# Reading a nanobody interface, change by change

The starting design is a 115-residue nanobody set against a carboxypeptidase regulatory-like domain-containing protein from Cytophagales. All structures here are computer models, and the effects on binding are predictions drawn from them rather than measurements.

Target: MFKKVIYTLVALLGFTLCTQAQTAPQSIITGKITDENGTAIKAKIRLIDVAENKVIGEVNETTPSKEHHFEFKGNYQEGKYLMYVSAAGYMFYSTYIALDYSEKTPKILNIRLKKLK

Starting design: QVQLVESGGGLVQAGGSLRLSCAASGFTSPIYFLYWYRQAPGKEREWVAAIELLEGEKEYADSVKGRFTISRDNAKNTVYLQMNSLKPEDTAVYYCYVNQGRDYWGQGTQVTVSA

Predicted complex (target, then binder):
């Protein structure tokens, strides 16, 4: 379970209060969501822990005006994840992602959605 | 083996209702997306409704929006299509479809709406 970056408090009774800097969330996945012509689409994205079948990352709406339309930040465990993408009028898209921090991060995923017909 | 089985089709008068079921079996991993398609005689197969099965997000074709409702029962591994206010133009064979590693289509169930 990922917790928000927090400030740490005094470790023991009688010791000085120690405010620790929050650990900055690591960018692990970024990318763009487009139609088949390359035009940006506003989309919802979910990251699922495959072993637990549980949503662990959320982008409720992508930001097409930015270089990366979406980004997942956090201290995710290494392992197998499923990312799915939905947008009104488009087929759902999903892909499996293996997180292995011996590889370059962030992983860049550029996804083209097909229209529902 | 993987199976999708539709049921609940039949003959109904215009304005009536039917509930279709799609029972899935034999999948080794959870099903995340399920679609209903239909094909009327002489026409291409067209999408009707879709459901994302983890959070329950739903989409509908404009021609059925407000009349059809897709829903799920994860305990039975079954997805439903409730079809209300049926019109003769809804007459078609209805198919459920899953794309998870490969395309899985059911055999279809006939819906006939008489004037």
């Amino acid at each position: 379970m990922f917790k928000k970056v927090i400030y740490t408090l005094v470790a023991l009774l009688g010791f000085t209060l120690c405010t620790q800097a929050q650990t900055a969330p690591q960018s692990i996945i970024t990318g763009k969501i487009t139609d088949e012509n390359g035009t940006a689409i506003k989309a919802k994205i979910r990251l699922i822990d495959v072993a637990e079948n549980k949503v662990i990352g959320e982008v409720n709406e992508t930001t097409p005006s930015k270089e990366h339309h979406f980004e997942f930040k956090g201290n995710y465990q290494e392992g197998k994840y499923l990312m799915y993408v939905s947008a009104a009028g488009y087929m759902f898209y999903s892909t499996y992602i293996a997180l292995d921090y011996s590889e370059k991060t962030p992983k860049i995923l550029n996804i083209r959605l097909k229209k529902l017909k | 083996q993987v199976q999708l089985v539709e049921s609940g089709g039949g003959l109904v008068q215009a304005g009536g209702s039917l509930r279709l079921s799609c029972a899935a079996s034999g999948f080794t991993s959870p099903i995340y997306f399920l679609y209903w398609y239909r094909q009327a005689p002489g026409k291409e197969r067209e999408w009707v409704a879709a459901i994302e099965l983890l959070e329950g997000e739903k989409e509908y074709a404009d021609s059925v929006k407000g009349r059809f409702t897709i829903s799920r029962d994860n305990a039975k591994n079954t997805v439903y299509l409730q079809m209300n206010s049926l019109k003769p133009e809804d007459t078609a064979v209805y198919y459920c479809y899953v794309n998870q590693g490969r395309d899985y289509w059911g055999q279809g169930t006939q819906v006939t709406v008489s004037a």

Numbering runs sequentially along each chain, not by an antibody scheme.

The nanobody sits on a set of target strands and their adjoining loops. Its CDR1 aromatics Y32, F33 and Y35 cover a largely hydrophobic surface that includes target L82, Y84 and F92. CDR2 glutamates pair with target K44 and R46, while framework W47 lies against target L116 and K117.

## Y35I, E55M and E59F

Binder Y35 rests on target M91, F92 and L116 and hydrogen-bonds to the F92 backbone. Binder E55 forms salt bridges with target K44 and R46, and binder E59 touches target L116. Replacing all three brings a large predicted loss.

The variant finds no reliable pose, so its contacts cannot be read. Removing several polar anchors together may be responsible.

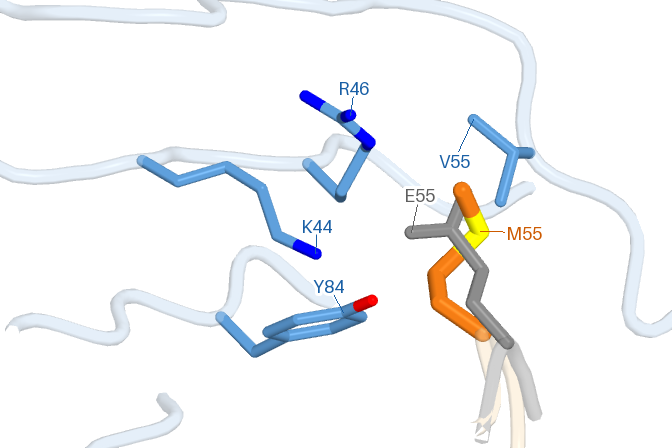
E55M near target K44, R46 and Y84, with the variant overlaid on the earlier pose (old side chain gray, new orange, target blue). These views use one predicted model apiece and draw its polar contacts as dashes; the text counts only contacts that most of the models share.

## L54T

In CDR2, L54 lies against target I48 and V55. With threonine there, predicted affinity decreases. The shorter, more polar side chain only grazes these residues, probably leaving their hydrophobic surface less well covered.

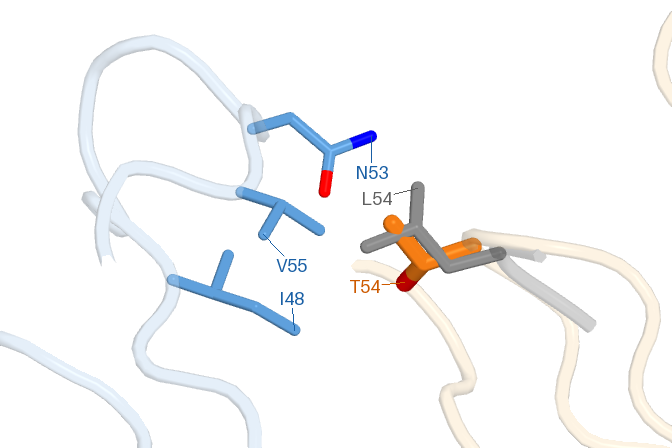
L54T beside target I48, N53 and V55.

## T28P and F33Y

Binder T28 has no consistent target contact, while F33 sits against target Y84, F92 and S94. Changing both makes the modelled interaction stronger, and this becomes the best design so far.

P28 stays off the target. Y33 retains contact with target F92 and S94 and adds a hydrogen bond to S94. That bond is a plausible contributor, although proline could also help by stiffening CDR1.

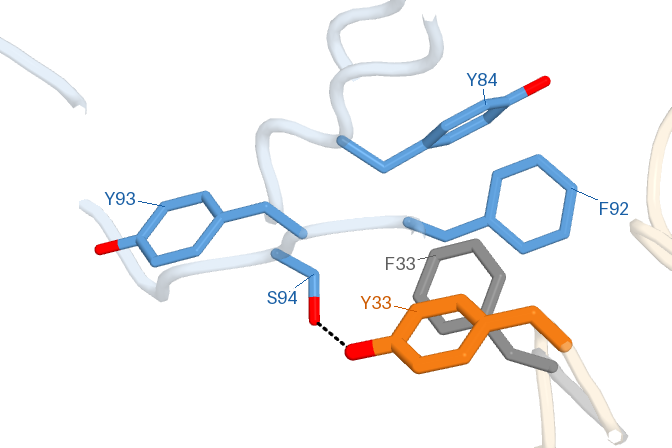
F33Y among target Y84, F92 and S94.

## I51Y, L54T and E59H

Binder I51 only brushes target F92, and L54 now contacts target I48 and Y84. Binder E59 touches target A88 and L116 and hydrogen-bonds to the G89 backbone. With all three changed, predicted affinity is much lower.

None of the replacements makes more than glancing contact. L54T is unfavorable alone, and losing the contacts at binder position 59 may add to the cost.

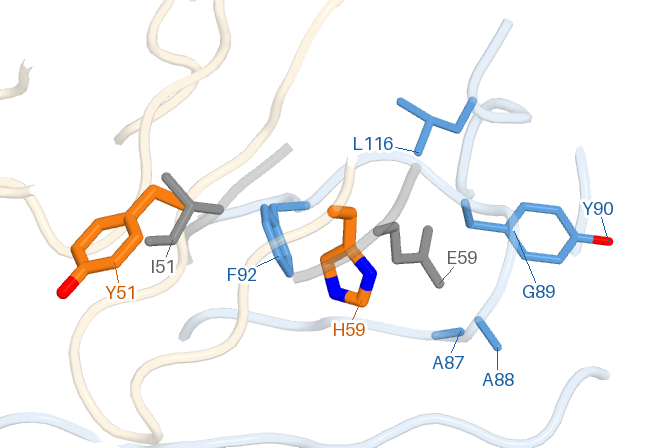
E59H and I51Y with target A88, G89, F92 and L116.

## Y32K

Binder Y32 covers target I48 and L82 and hydrogen-bonds to N53. Lysine here is predicted to be damaging. K32 reaches target L82 and Y84 but gives up I48 and N53. A flexible, charged chain probably covers this patch less well than a ring.

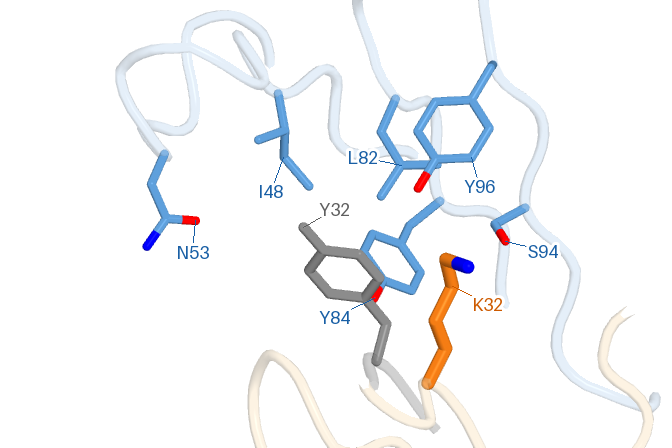
Y32K near target I48, N53, L82 and Y84.

## Y33F and E52L

Binder Y33 hydrogen-bonds to target S94, while E52 hydrogen-bonds to target Y84 and lies against Y84 and F92. When both are replaced, the modelled interaction gets weaker.

The new side chains still make close contact, but neither can supply those hydrogen bonds. Polar partners seem to matter here, though the two changes cannot be separated.

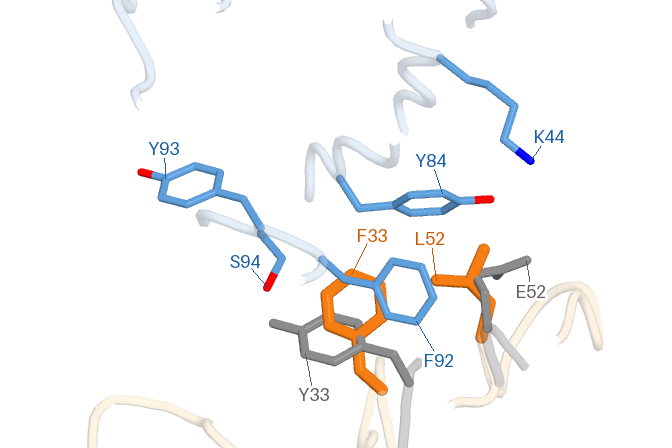
Y33F and E52L against target Y84, F92 and S94.

## E55D

Binder E55 pairs with target K44 and R46. Shortening it to aspartate is predicted to be tolerated, with no clear difference, and the change is not kept. Both salt bridges survive, suggesting that charge matters more than length.

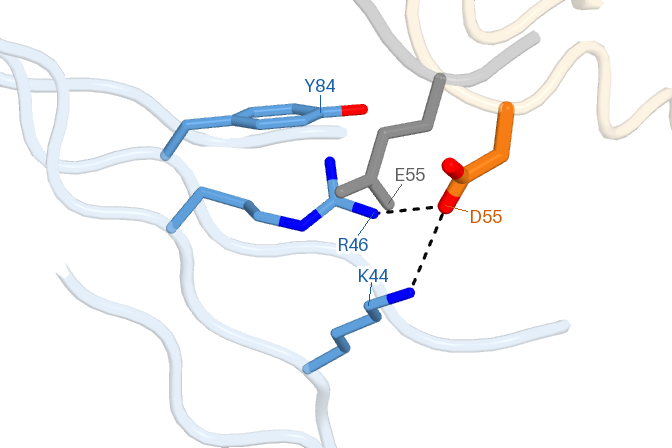
E55D facing target K44 and R46.

## Y35W

Binder Y35 fits against target M91, F92 and L116, bonding to the F92 backbone. With tryptophan, predicted affinity decreases sharply.

W35 contacts target Y84 and F92 in a shifted pose. Its backbone bond is gone, as are the bonds from binder Y33 to target S94 and binder W47 to target K117. The larger ring probably cannot fit without displacing the nanobody.

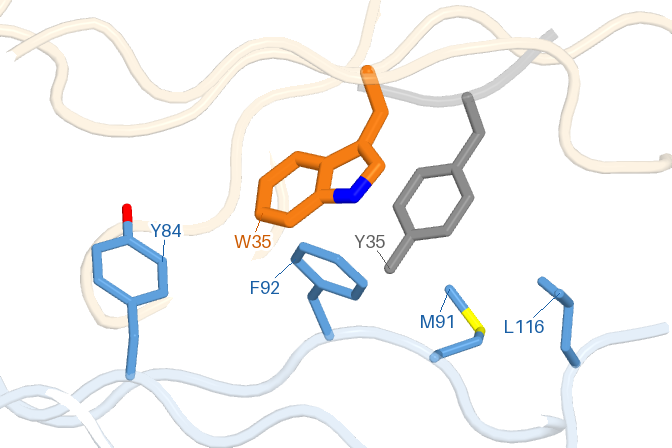
Y35W with target Y84, M91, F92 and L116.

## I51S, L54G and Y97K

Binder I51 and Y97 skim target F92 and M91, respectively, and binder L54 contacts target I48 and Y84. The combined change gives a predicted loss.

S51 and K97 remain marginal, G54 loses steady contact, and the pose moves. Removing the leucine side chain is one likely cause, but the other changes may disturb the nanobody's own structure.

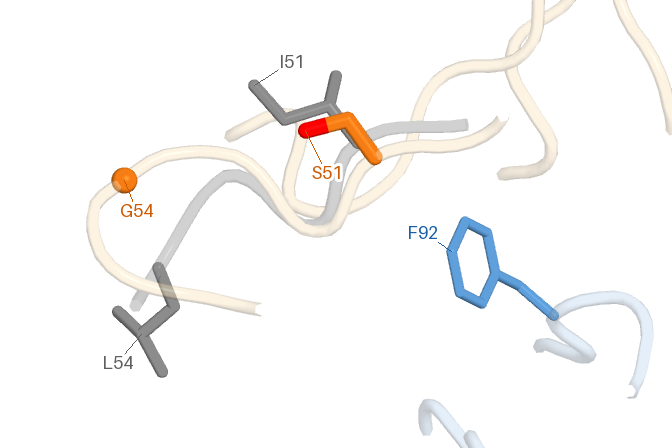
L54G and I51S near target F92, with the old binder overlaid on the new pose.

## G101I

In CDR3, G101 makes no lasting contact with the target. Isoleucine is predicted to be advantageous, giving a new best design so far.

I101 nestles against target L82, S94, T95 and Y96, and its backbone hydrogen-bonds to S94. Binder N99 also gains a bond to the target F92 backbone. The branched hydrophobic side chain appears to fill unused surface and settle CDR3 against the strand.

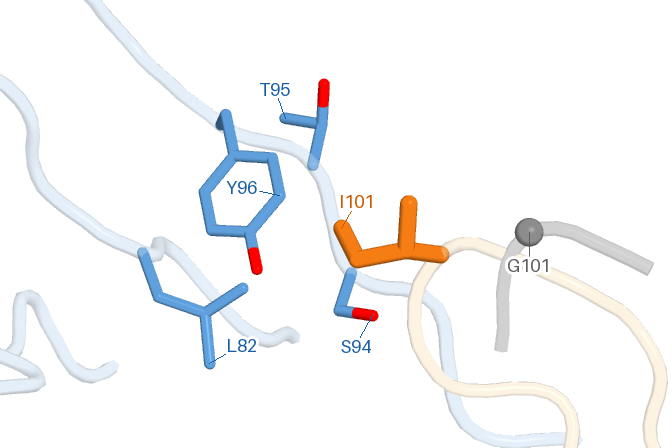
G101I beside target L82, S94, T95 and Y96.

## P30R, E55D and E59M

Binder P30 touches target N53, E55 pairs with target K44 and R46, and E59 contacts target A88 and the G89 backbone. Predicted affinity increases, and all three changes carry forward.

R30 and D55 keep their predecessors' partners, while M59 spans target A88, F92 and L116. This wider hydrophobic contact may explain the gain, but E59M is not tested alone.

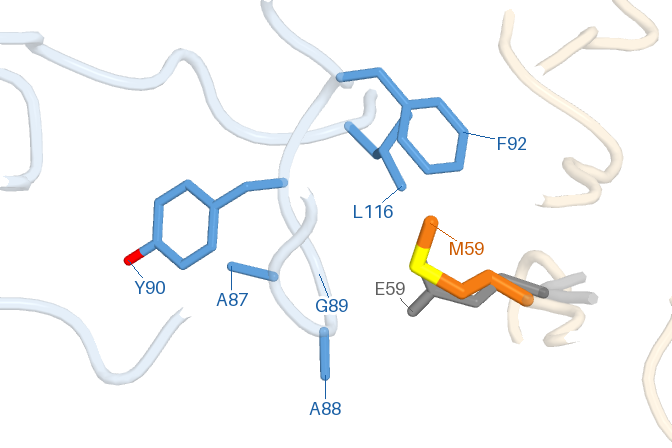
E59M among target A88, G89, F92 and L116.

## E57T

At this stage, binder E57 has no stable target partner. Threonine leaves predicted affinity essentially unchanged and is not adopted. T57 only brushes target K44, consistent with a position that now contributes little.

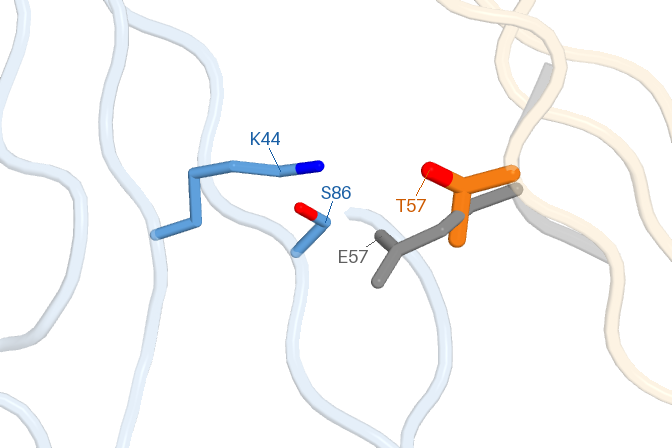
E57T near target K44 and S86.

## Y32K, Y33E and N99Y

Binder Y32 and Y33 together cover target I48, L82, Y84, F92 and S94, with hydrogen bonds to N53 and S94. Binder N99 bonds to the target F92 backbone. Changing all three makes the modelled interaction far weaker.

K32 finds some new contacts, but E33 retains only target F92 and Y99 has no steady partner. Placing charges on a hydrophobic surface and losing three hydrogen bonds may both contribute.

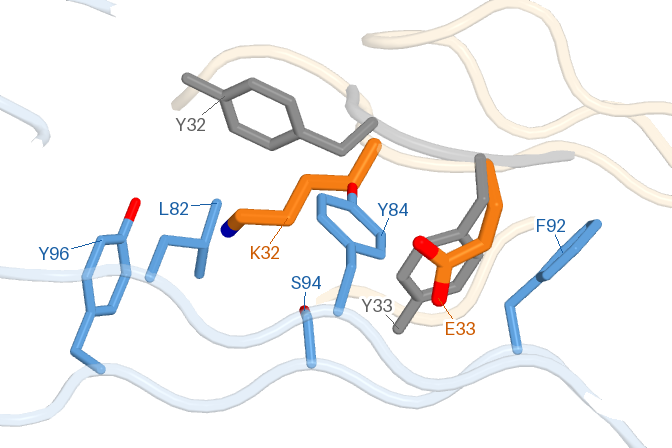
Y32K and Y33E with target L82, Y84, F92, S94 and Y96, the old binder overlaid on the new pose.

## Y33W and N99D

Binder Y33 and N99 hydrogen-bond to target S94 and the F92 backbone, respectively. Replacing the pair produces a large predicted loss.

W33 adds contact with target Y93 but lacks the S94 bond, and D99 merely grazes target M91. Aspartate resembles asparagine in size but lacks its amide donor, which may matter against a backbone.

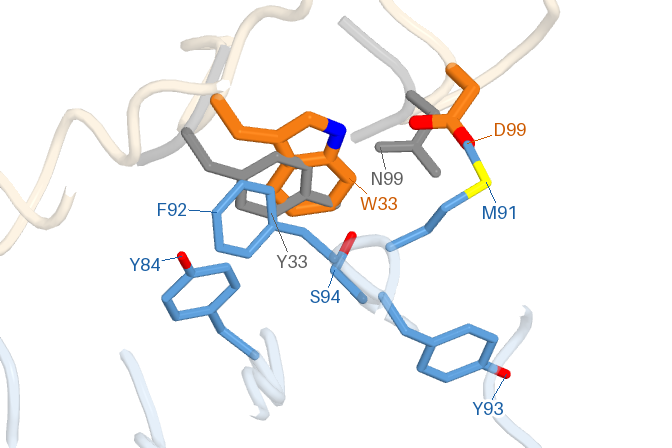
Y33W and N99D near target M91, F92, Y93 and S94.

## N99Y

Here only binder N99, with its bond to the target F92 backbone, is changed. Predicted affinity is much lower.

Y99 makes no consistent contact, and binder I101 loses target L82. The small amide likely helps position CDR3. This change could by itself account for much of the loss seen alongside Y32K and Y33E.

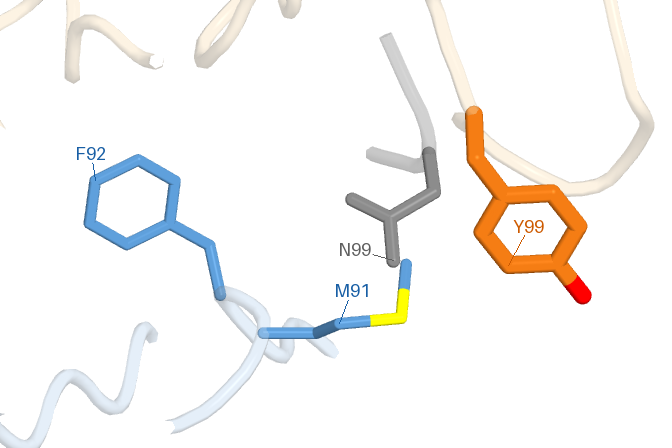
N99Y beside target M91 and F92.

## I101G

Binder I101 contacts target L82 and S94 through Y96. Returning it to glycine is predicted to be severely damaging. G101 only skims target S94 and Y96 and lacks the backbone bond, supporting the inference that isoleucine anchors CDR3.

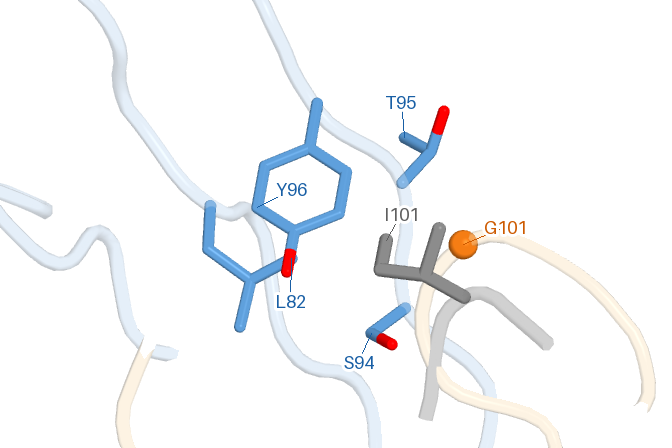
I101G with target L82, S94, T95 and Y96.

## The resulting design

The best design overall carries T28P, P30R, F33Y, E55D, E59M and G101I. Its interface is confidently modelled, and its predicted affinity is much higher than that of the starting design.

Final design: QVQLVESGGGLVQAGGSLRLSCAASGFPSRIYYLYWYRQAPGKEREWVAAIELLDGEKMYADSVKGRFTISRDNAKNTVYLQMNSLKPEDTAVYYCYVNQIRDYWGQGTQVTVSA

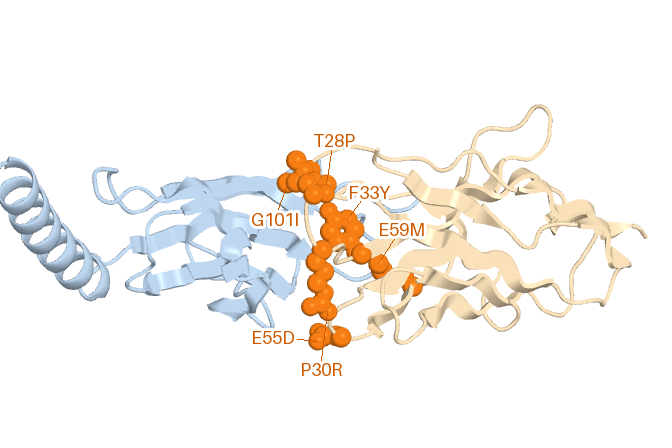
The whole final complex, with the target pale blue, the binder pale orange and side chains that differ from the start as orange spheres.

## What this target wants

The predictions favor hydrophobic coverage combined with well-placed hydrogen bonds. Tyrosines at binder positions 32, 33 and 35 supply both across the surface around target L82, Y84 and F92. In CDR3, the models prefer isoleucine at 101 against target L82 and S94 through Y96, and asparagine at 99 beside the target F92 backbone.

Around this core, the favored design keeps binder W47 against target L116 and K117, leucine at 54, and acidic residues at 52 and 55 facing target Y84, K44 and R46. Methionine suits binder position 59, though that evidence comes from a combined change.

The predictions argue against lysine at binder position 32, larger side chains at 35 or 99, and smaller ones at 54 or 101. They also caution against trading an established hydrogen bond for bulk alone.